# A helical minibinder against an actinomycete carrier domain

This site poses a problem of mixed chemistry. Exposed nonpolar side chains on the target's helices lie beside a serine, an asparagine and several charged groups, so a binder has to cover greasy surface without stranding polar atoms. The target is a carrier domain-containing protein from Actinomycetes, and the binder is an 89-residue design with three helices.

Target sequence: MLNDAHITDIVTSAIIDLLGDLHDEHDDIPLDATFAEVGLNSLMLARLVIALETEVGVDPFTGDRSIVDVHTVRELVAVYAEVAGDEQSAALAR

Starting binder: QRKEKEEEEEILKILKELAKEGQKKQKEAESEEENLEVEFQILQQAYTKIRTLFPNGSSAKVKKILRRLSELIEALKKKIAAAKAAAAA

Predicted complex (target, then binder):
């Protein structure tokens, strides 16, 4: 259902939406870029996380993990994929 | 649940408006220090406005968003202090 490729598409699409007119519509979002390098300020990053929680259906930042510990697009995808996988595993174990 | 969604939508509107103002000012910034100070200002404004609109009885989602903003603000304070120290050297 939600795999790394699907989550990557969700995250990069959300970033493109946040960038709006600043983004070249044919450019890919570089996964190893920092958020600043792709043009996201810290407030846009906060907006991104709100949108991703709705679109992915999980919240990776509820406990010991902080948004400030995530620096690149690849890292953001990884934390959402990890948490989505954990919830799927927990549901199966019940 | 409906209240929590309405609160989120209002917060997203605030964040969107402040982010646009910040991007405009960041395009005009001539130094990393100035760029970071704009980010600090918009984060502080967002935090203050949300705290004002939802002072007590805030939902778990509002509290979570405020915590994320405060974490970003604290990280940014460290970056600004470092940039000022380098400029003064």
């Amino acid at each position: 259902m939600l795999n790394d490729a699907h989550i990557t598409d969700i995250v990069t699409s959300a970033i493109i939406d946040l960038l709006g007119d600043l983004h070249d519509e044919h450019d890919d979002i570089p996964l190893d870029a920092t958020f600043a390098e792709v043009g996201l300020n810290s407030l846009m990053l906060a907006r991104l996380v709100i949108a991703l929680e709705t679109e992915v259906g999980v919240d990776p930042f509820t406990g010991d993990r902080s948004i400030v510990d995530v620096h690149t697009v690849r890292e953001l995808v990884a934390v959402y994929a990890e948490v989505a996988g954990d919830e799927q595993s927990a549901a199966l174990a019940r | 649940q409906r209240k929590e969604k309405e609160e989120e939508e209002e917060i997203l509107k605030i964040l969107k408006e402040l982010a646009k103002e910040g991007q405009k000012k960041q395009k005009e910034a001539e130094s990393e220090e100035e760029n970071l100070e704009v980010e600090f200002q918009i984060l502080q404004q967002a935090y203050t406005k949300i705290r004002t609109l939802f002072p007590n009885g805030s939902s778990a989602k509002v509290k979570k968003i405020l915590r994320r903003l405060s974490e970003l603000i604290e990280a940014l304070k460290k970056k600004i202090a470092a940039a000022k120290a380098a400029a003064a050297a």

All structures and binding effects here are computed, and however plausible they look, none has been measured. Each trial makes several replacements in the template, the best design so far. Replacements are always in the binder, and target residues are labelled as such.

## Helix 1 beside target Leu43

Trial 1 makes p.Ala19Ser and p.Arg67Glu. Ala19 rests on target Leu43, while Arg67 only grazes target Phe61. Where these replacements are made, predicted affinity is preserved, and the template stays. Ser19 hydrogen-bonds to target Arg47 and Glu67 has no steady partner, so the new bond may merely offset the lost packing.

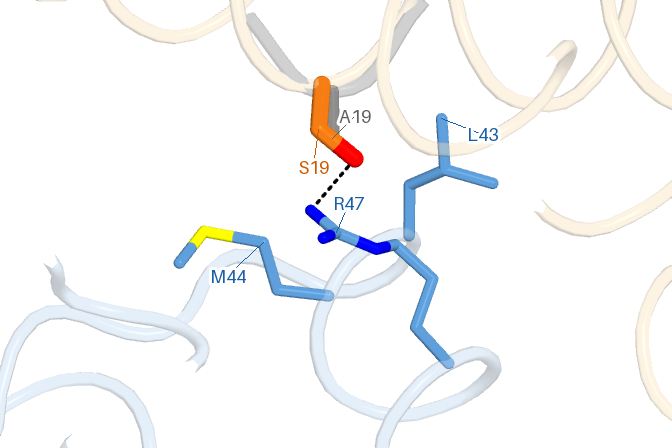
Replacement p.Ala19Ser near target Leu43, Met44 and Arg47, with the old side chain gray, the new one orange and target residues blue. Here and below, any dashes link polar atoms that lie close in one sampled model; the text follows the consensus of the predictions, so the two can differ.

Trial 2 combines p.Gln1Ser, p.Glu9Ala and p.Ala19Gly. Of the old residues, only Ala19 has a steady contact, with target Leu43. When these are introduced, modelled binding improves, and this design becomes the template. Ser1 and Ala9 also have no steady contact, Gly19 just brushes target Leu43, and Lys61 loses its salt bridge to target Glu53. Glycine might let the helix sit closer, but the contacts do not explain the gain.

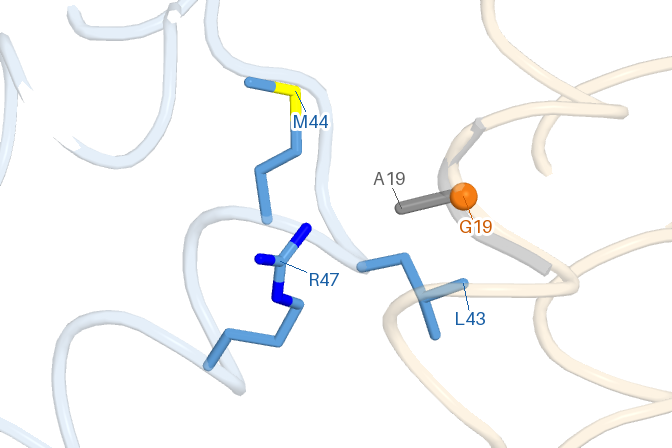
Replacement p.Ala19Gly near target Leu43, Met44 and Arg47.

## Helix 3 and its neighbors

Trial 3 makes p.Ala46Leu, p.Ile65Leu and p.Arg67Glu. Ile65 packs against target Ile50, while Ala46 and Arg67 graze target Leu43 and Thr62, respectively. The change seems to hurt predicted binding badly. Leu65 scarcely reaches target Ile50, the other two have no steady contact, and Lys16 leaves target Arg47. Since Glu67 was tolerated in trial 1, the leucines are likelier causes, perhaps through poor fit.

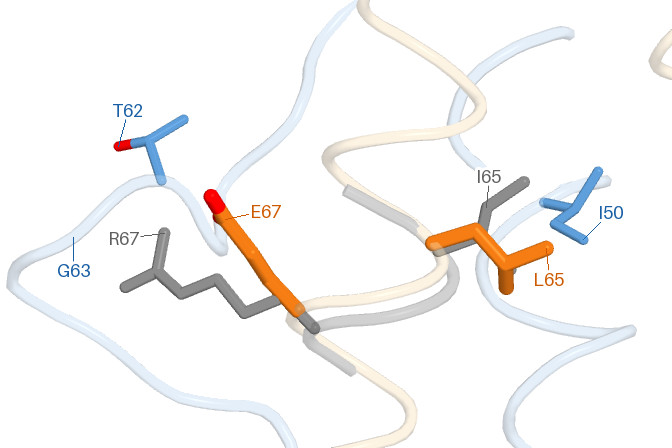
Replacements p.Ile65Leu and p.Arg67Glu near target Ile50, Thr62 and Gly63.

Trial 4 brings p.Leu69Tyr, p.Ala75Val and p.Leu76Met. Leu69 lightly touches target Leu43 and Ala46, Ala75 sits on target Val68, and Leu76 skims target Ser42. With these replacements, predicted affinity falls steeply. Tyr69 packs more fully on the same pair, Val75 and Met76 keep the old contacts, and Glu8 gains a hydrogen bond to target Thr54. The contacts show no clear defect, though the added bulk may strain the helical bundle.

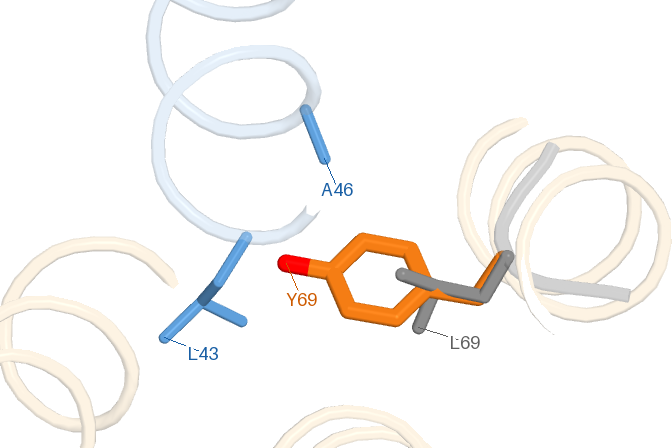
Replacement p.Leu69Tyr near target Leu43 and Ala46.

Trial 5 tests p.Lys27Ala, p.Phe40Leu and p.Leu76Ile. Lys27 grazes target Leu22, Phe40 has no steady partner, and Leu76 skims target Ser42. On their introduction, modelled binding is essentially unchanged, and the template stays. Ile76 behaves like leucine, while Ala27 and Leu40 make no steady contact. Gln23 gains a hydrogen bond to the backbone of target Gly39, and binder Ala46 settles on target Leu43. The replaced positions appear peripheral enough to accept such changes.

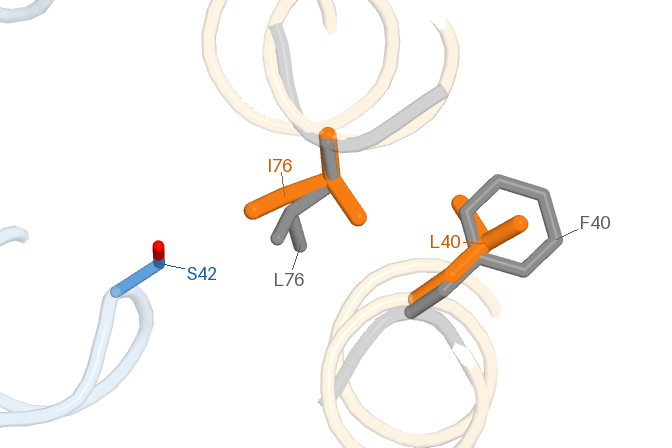
Replacements p.Leu76Ile and p.Phe40Leu, shown with target Ser42.

## Around target Ile50, Asn41 and Ser42

Trial 6 makes p.Leu12Met, p.Glu39Leu and p.Leu43Phe. Leu12 covers target Arg47 and Ile50, and binder Leu43 covers target Ser42 and Leu43. Glu39 lies against target Asn41 and Ser42, hydrogen-bonding to the serine's side chain and backbone. This set seems to do heavy damage to predicted binding. Met12 and Phe43 keep their partners, but Leu39 loses contact. Gln26 also releases target Asn41 and Leu72 leaves target Ser42, although Glu8 bonds to target Thr54. Leucine cannot accept the serine's hydrogen bonds, a plausible part of the cost.

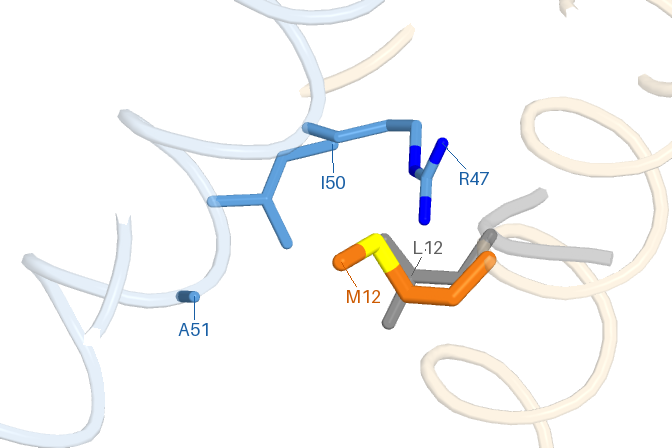
Replacement p.Leu12Met near target Arg47, Ile50 and Ala51.

Trial 7 combines p.Glu8Phe, p.Leu12Val and p.Ala75Arg. Glu8 and Leu12 pack on target Ile50, Leu12 also on target Arg47, and Ala75 on target Val68. Where these are made, computed affinity slips. Phe8 and Arg75 keep their partners, but Val12 only brushes target Ile50. Valine may be too short, and arginine may be poorly suited to a nonpolar neighbor.

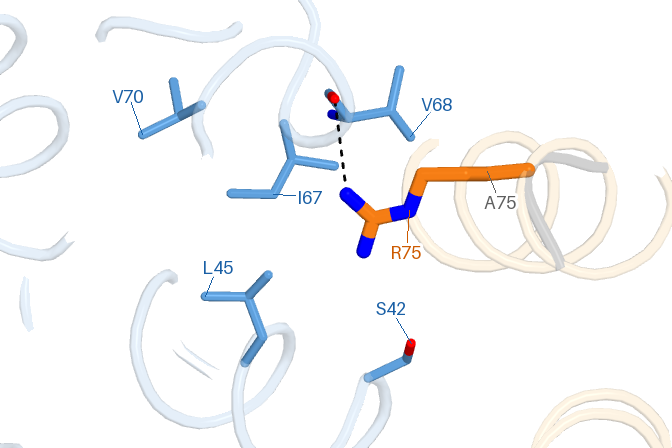
Replacement p.Ala75Arg near target Ser42, Leu45, Ile67, Val68 and Val70.

Trial 8 pairs p.Gln26Met with p.Leu69Lys. Gln26 hydrogen-bonds to target Asn41, and Leu69 lightly touches target Leu43 and Ala46. When the pair enters the template, predicted binding is greatly weakened. Met26 merely grazes target Asn41, and Lys69 grazes target Ala46. Leu15 shifts from target Leu43 to Ala46, Leu72 leaves target Ser42, and Glu8 and Lys61 bond to target Thr54. Losing the amide's hydrogen bond and placing a charge by nonpolar surface could both contribute.

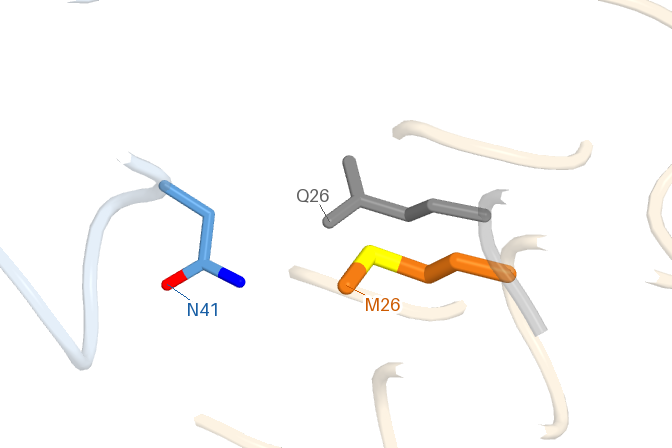
Replacement p.Gln26Met beside target Asn41.

Trial 9 makes p.Glu8Asn, p.Glu71Tyr and p.Leu76Arg. Glu8 packs on target Ile50, Glu71 hydrogen-bonds to target Ser66, and Leu76 skims target Ser42. The change seems very harmful to modelled binding. Asn8 and Tyr71 make only glancing contacts, while Arg76 hydrogen-bonds to target Ser42. That bond may not repay looser packing and the replacement of a leucine with a charged residue.

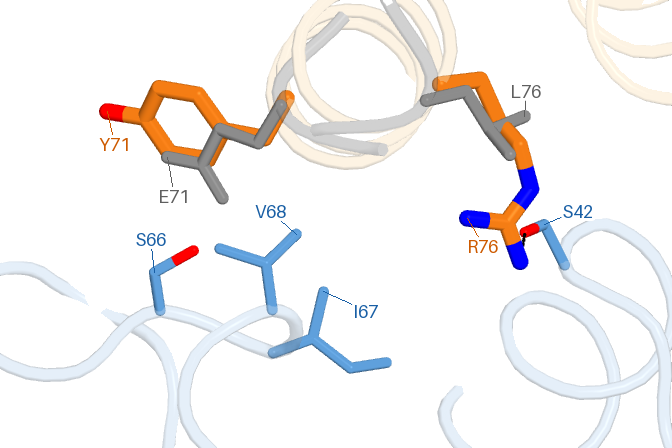
Replacements p.Glu71Tyr and p.Leu76Arg near target Ser42, Ser66, Ile67 and Val68.

## The target's Leu43 and Arg47 face

Trial 10 brings p.Leu15Gln, p.Ala46Trp and p.Glu71Gln. Leu15 spans target Leu43 and Arg47, Ala46 grazes target Leu43, and Glu71 bonds to target Ser66. With these in place, predicted affinity drops sharply. Gln15 packs on target Leu43 and Met44 and bonds to target Arg47, Trp46 covers target Asn41 through Leu43, and Gln71 loses contact. Glu8 and Leu12 leave target Ile50, and Lys16 leaves target Arg47. The large tryptophan may be pushing the binder into a different position.

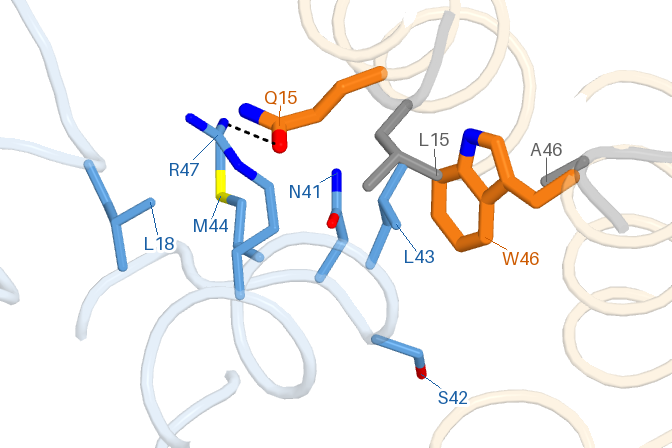
Replacements p.Leu15Gln and p.Ala46Trp near target Asn41, Ser42, Leu43, Met44 and Arg47, with the old binder laid onto the new pose.

Trial 11 tests p.Leu15Arg, p.Glu39Asp and p.Arg67Tyr. Leu15 spans target Leu43 and Arg47, Glu39 holds target Asn41 and Ser42, and Arg67 grazes target Thr62. Once these are introduced, predicted binding is far weaker. The binder's placement is too uncertain to read any contacts. Repulsion between Arg15 and target Arg47 is a reasonable but unconfirmed explanation.

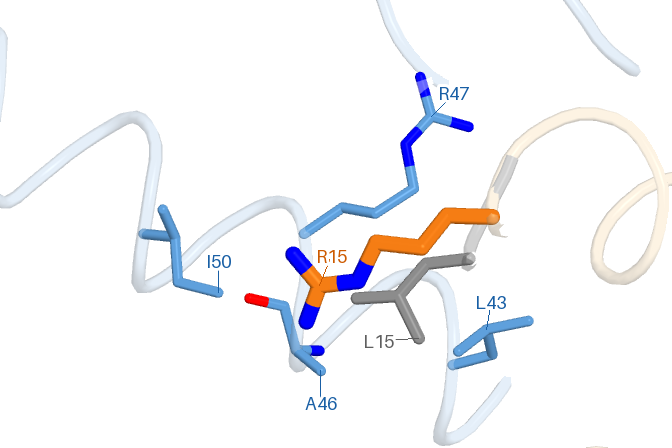
Replacement p.Leu15Arg, shown with target Leu43, Ala46, Arg47 and Ile50.

## The rim near target Met44 and Ser42

Trial 12 pairs p.Glu8Leu with p.Gln23Asn. Glu8 packs on target Ile50 and Gln23 on target Met44. The change seems to do little to predicted binding, and the template stays. Leu8 keeps the contact with target Ile50, while Asn23 turns to target Leu22. Position 8 apparently does not need its charge.

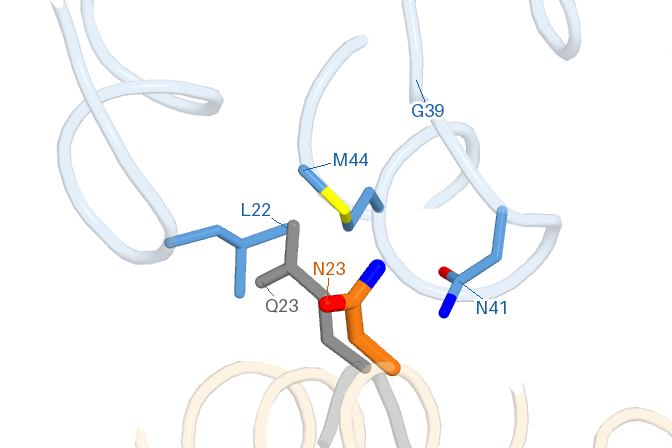
Replacement p.Gln23Asn near target Leu22, Gly39, Asn41 and Met44.

Trial 13 makes p.Gln23Tyr, p.Glu39His and p.Arg68His. Gln23 lies on target Met44, Glu39 bonds to target Ser42, and Arg68 packs on target Val49 while forming a salt bridge with target Asp59. Where these are made, modelled affinity declines. Tyr23 packs on target Leu22, His39 only on target Asn41, and His68 only on target Ile67. The lost bonds to the serine may matter, as may the lost contacts at position 68.

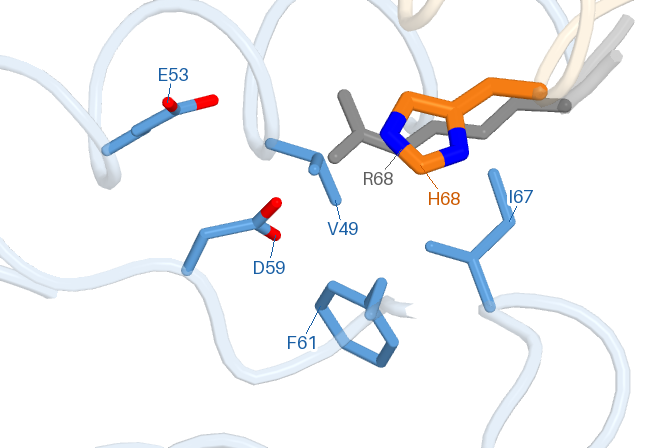
Replacement p.Arg68His near target Val49, Glu53, Asp59, Phe61 and Ile67.

Trial 14 combines p.Lys16Gln, p.Gln23Tyr and p.Glu71Asn. The old residues contact target Arg47, Met44 and Ser66, respectively. When these enter the template, predicted binding is about the same, and they are not kept. Gln16 stays on target Arg47, and Asn71 only grazes target Ser66 and Val68. Tyr23 packs on target Leu22, Gly39 and Met44 and bonds to the backbone of target Leu22. Gly19, Lys20 and binder Ala46 gain contacts, while Arg68 leaves target Val49. Gains and losses may cancel, but Tyr23 looks an unlikely cause of the decline in trial 13.

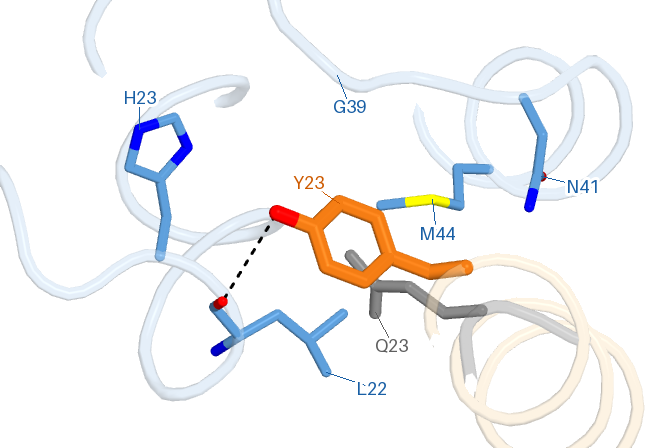
Replacement p.Gln23Tyr near target Leu22, His23, Gly39, Asn41 and Met44.

Trial 15 pairs p.Leu43Glu with p.Arg67Glu. Binder Leu43 packs on target Ser42 and Leu43, and Arg67 grazes target Thr62. This change seems to hurt computed binding. Glu43 bonds to target Ser42 and still lies on target Leu43, while Glu67 has no steady partner. Given trial 1, the likelier cost is a carboxylate set against nonpolar surface.

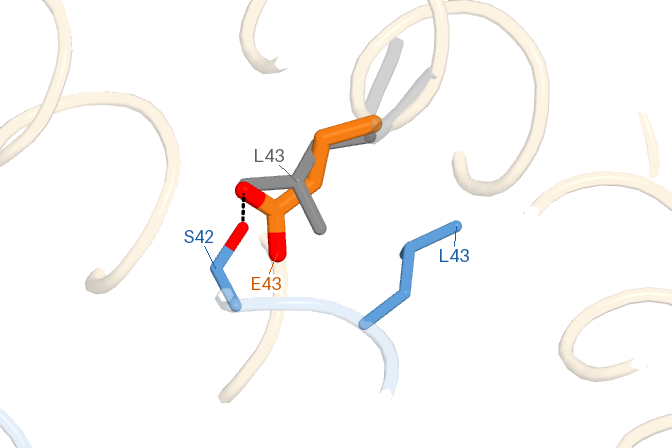
Replacement p.Leu43Glu near target Ser42 and Leu43.

Trial 16 makes p.Gln23Ala and p.Glu39Asp. Gln23 lies on target Met44, and Glu39 holds target Asn41 and Ser42. With these replacements, predicted affinity holds level, and the template stays. Ala23 only brushes target Leu22 and Asn41, while Asp39 still bonds to the side chain and backbone of target Ser42. Binder Ala46 gains packing on target Leu43, and Leu72 leaves target Ser42. The carboxylate seems to matter more than its reach, which points away from Asp39 as the cause in trial 11.

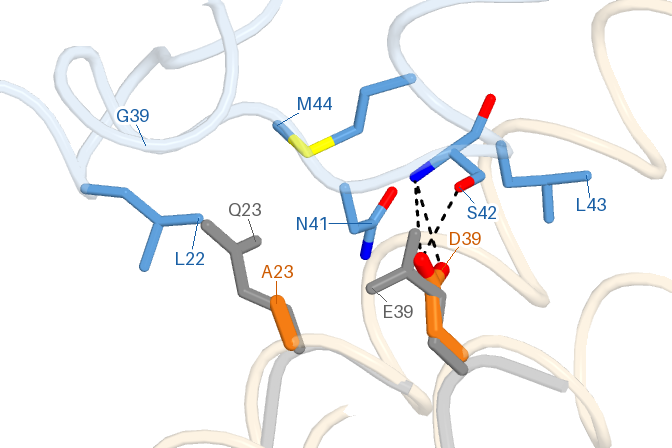
Replacements p.Glu39Asp and p.Gln23Ala near target Leu22, Asn41, Ser42, Leu43 and Met44.

## The patch around target Val49 and Ile67

Trial 17 pairs p.Arg68Met with p.Leu72Phe. Arg68 packs on target Val49 and pairs with target Asp59, and Leu72 touches target Ser42, Ile67 and Val68. When both are introduced, modelled binding improves, giving a new template. Met68 gives up the salt bridge but covers target Ala46, Val49 and Ile67, and Phe72 adds target Leu45 and Ala46 to the old contacts. Elsewhere, the Gly19 backbone bonds to target Asn41, binder Ala46 gains target Leu43 as Leu15 leaves it, and Lys16 sits near the like charge of target Arg47. Fuller nonpolar coverage probably explains the gain, though neither replacement is tested alone.

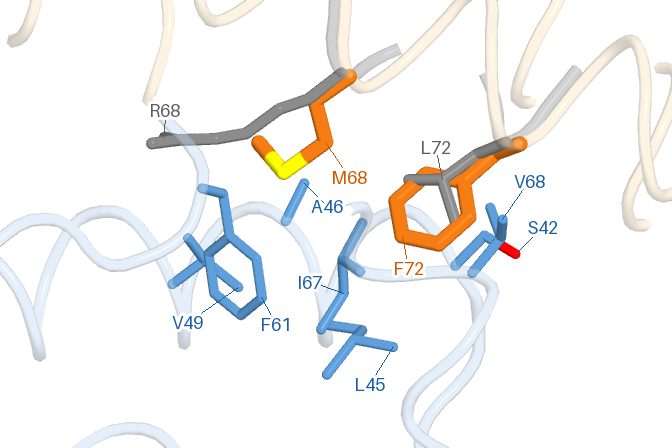
Replacements p.Leu72Phe and p.Arg68Met near target Ser42, Leu45, Ala46, Val49, Ile67 and Val68.

Trial 18 makes p.Leu15Tyr, p.Gln41Ala and p.Met68Arg. Leu15 packs on target Arg47, Gln41 has no steady partner, and Met68 covers target Ala46, Val49 and Ile67. The change seems to hurt predicted binding. Tyr15 spreads over target Leu43, Ala46, Arg47 and Ile50, and Ala41 makes no steady contact. Arg68 regains target Asp59 but misses target Ala46. Lys16 trades its like-charge contact for a salt bridge with target Asp21, while Gly19 and binder Ala46 lose their recent gains. The result fits a preference for methionine at 68, although Tyr15 could also be displacing helix 1.

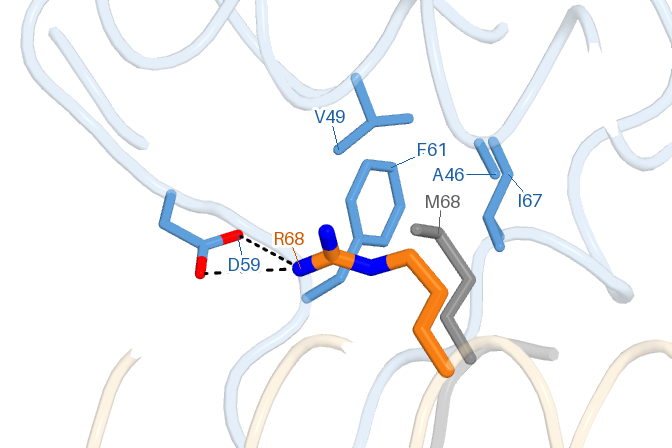
Replacement p.Met68Arg near target Ala46, Val49, Asp59, Phe61 and Ile67.

## What the target wants

The best design comes from trial 17 and carries p.Gln1Ser, p.Glu9Ala, p.Ala19Gly, p.Arg68Met and p.Leu72Phe. It is predicted to bind far better than the starting design, with a confidently modelled interface.

Final binder: SRKEKEEEAEILKILKELGKEGQKKQKEAESEEENLEVEFQILQQAYTKIRTLFPNGSSAKVKKILRMLSEFIEALKKKIAAAKAAAAA

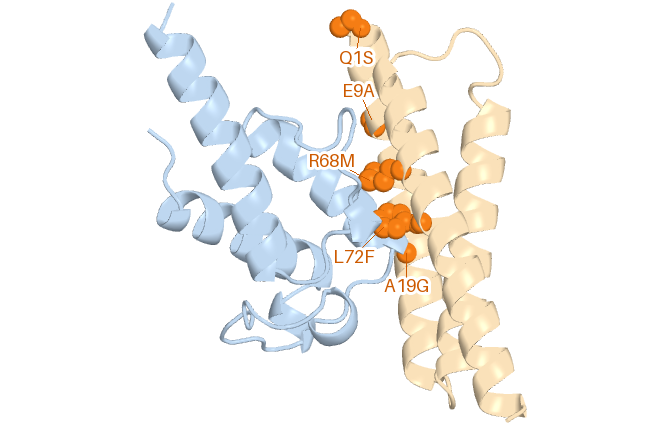
The final complex, with the target pale blue, the binder pale orange and side chains that differ from the start as orange spheres.

The predictions favor nonpolar coverage of the target's helices. Binder Met68 and Phe72 together fill the patch formed by target Leu45, Ala46, Val49, Ile67 and Val68. Leu12 and Ile65 cover target Ile50, Leu15 lies along target Arg47, and binder Ile42 and Leu43 meet target Leu43. At the polar edge, they favor a carboxylate at binder position 39 for target Ser42, with Gln26 bonding to target Asn41. Lys64 supplies salt bridges to target Glu53 and Asp59.

Small residues are favored at binder positions 19, 46 and 75, and leucine at 69, while 8, 23 and 67 accept some variety. Since replacements come in groups, these preferences are inferences. The predictions argue against bulk at binder position 46, charge at 15, 43 or 69, and loss of the hydrogen bonds to target Ser42. They give little reason to trade well-fitted nonpolar packing for an extra hydrogen bond or salt bridge.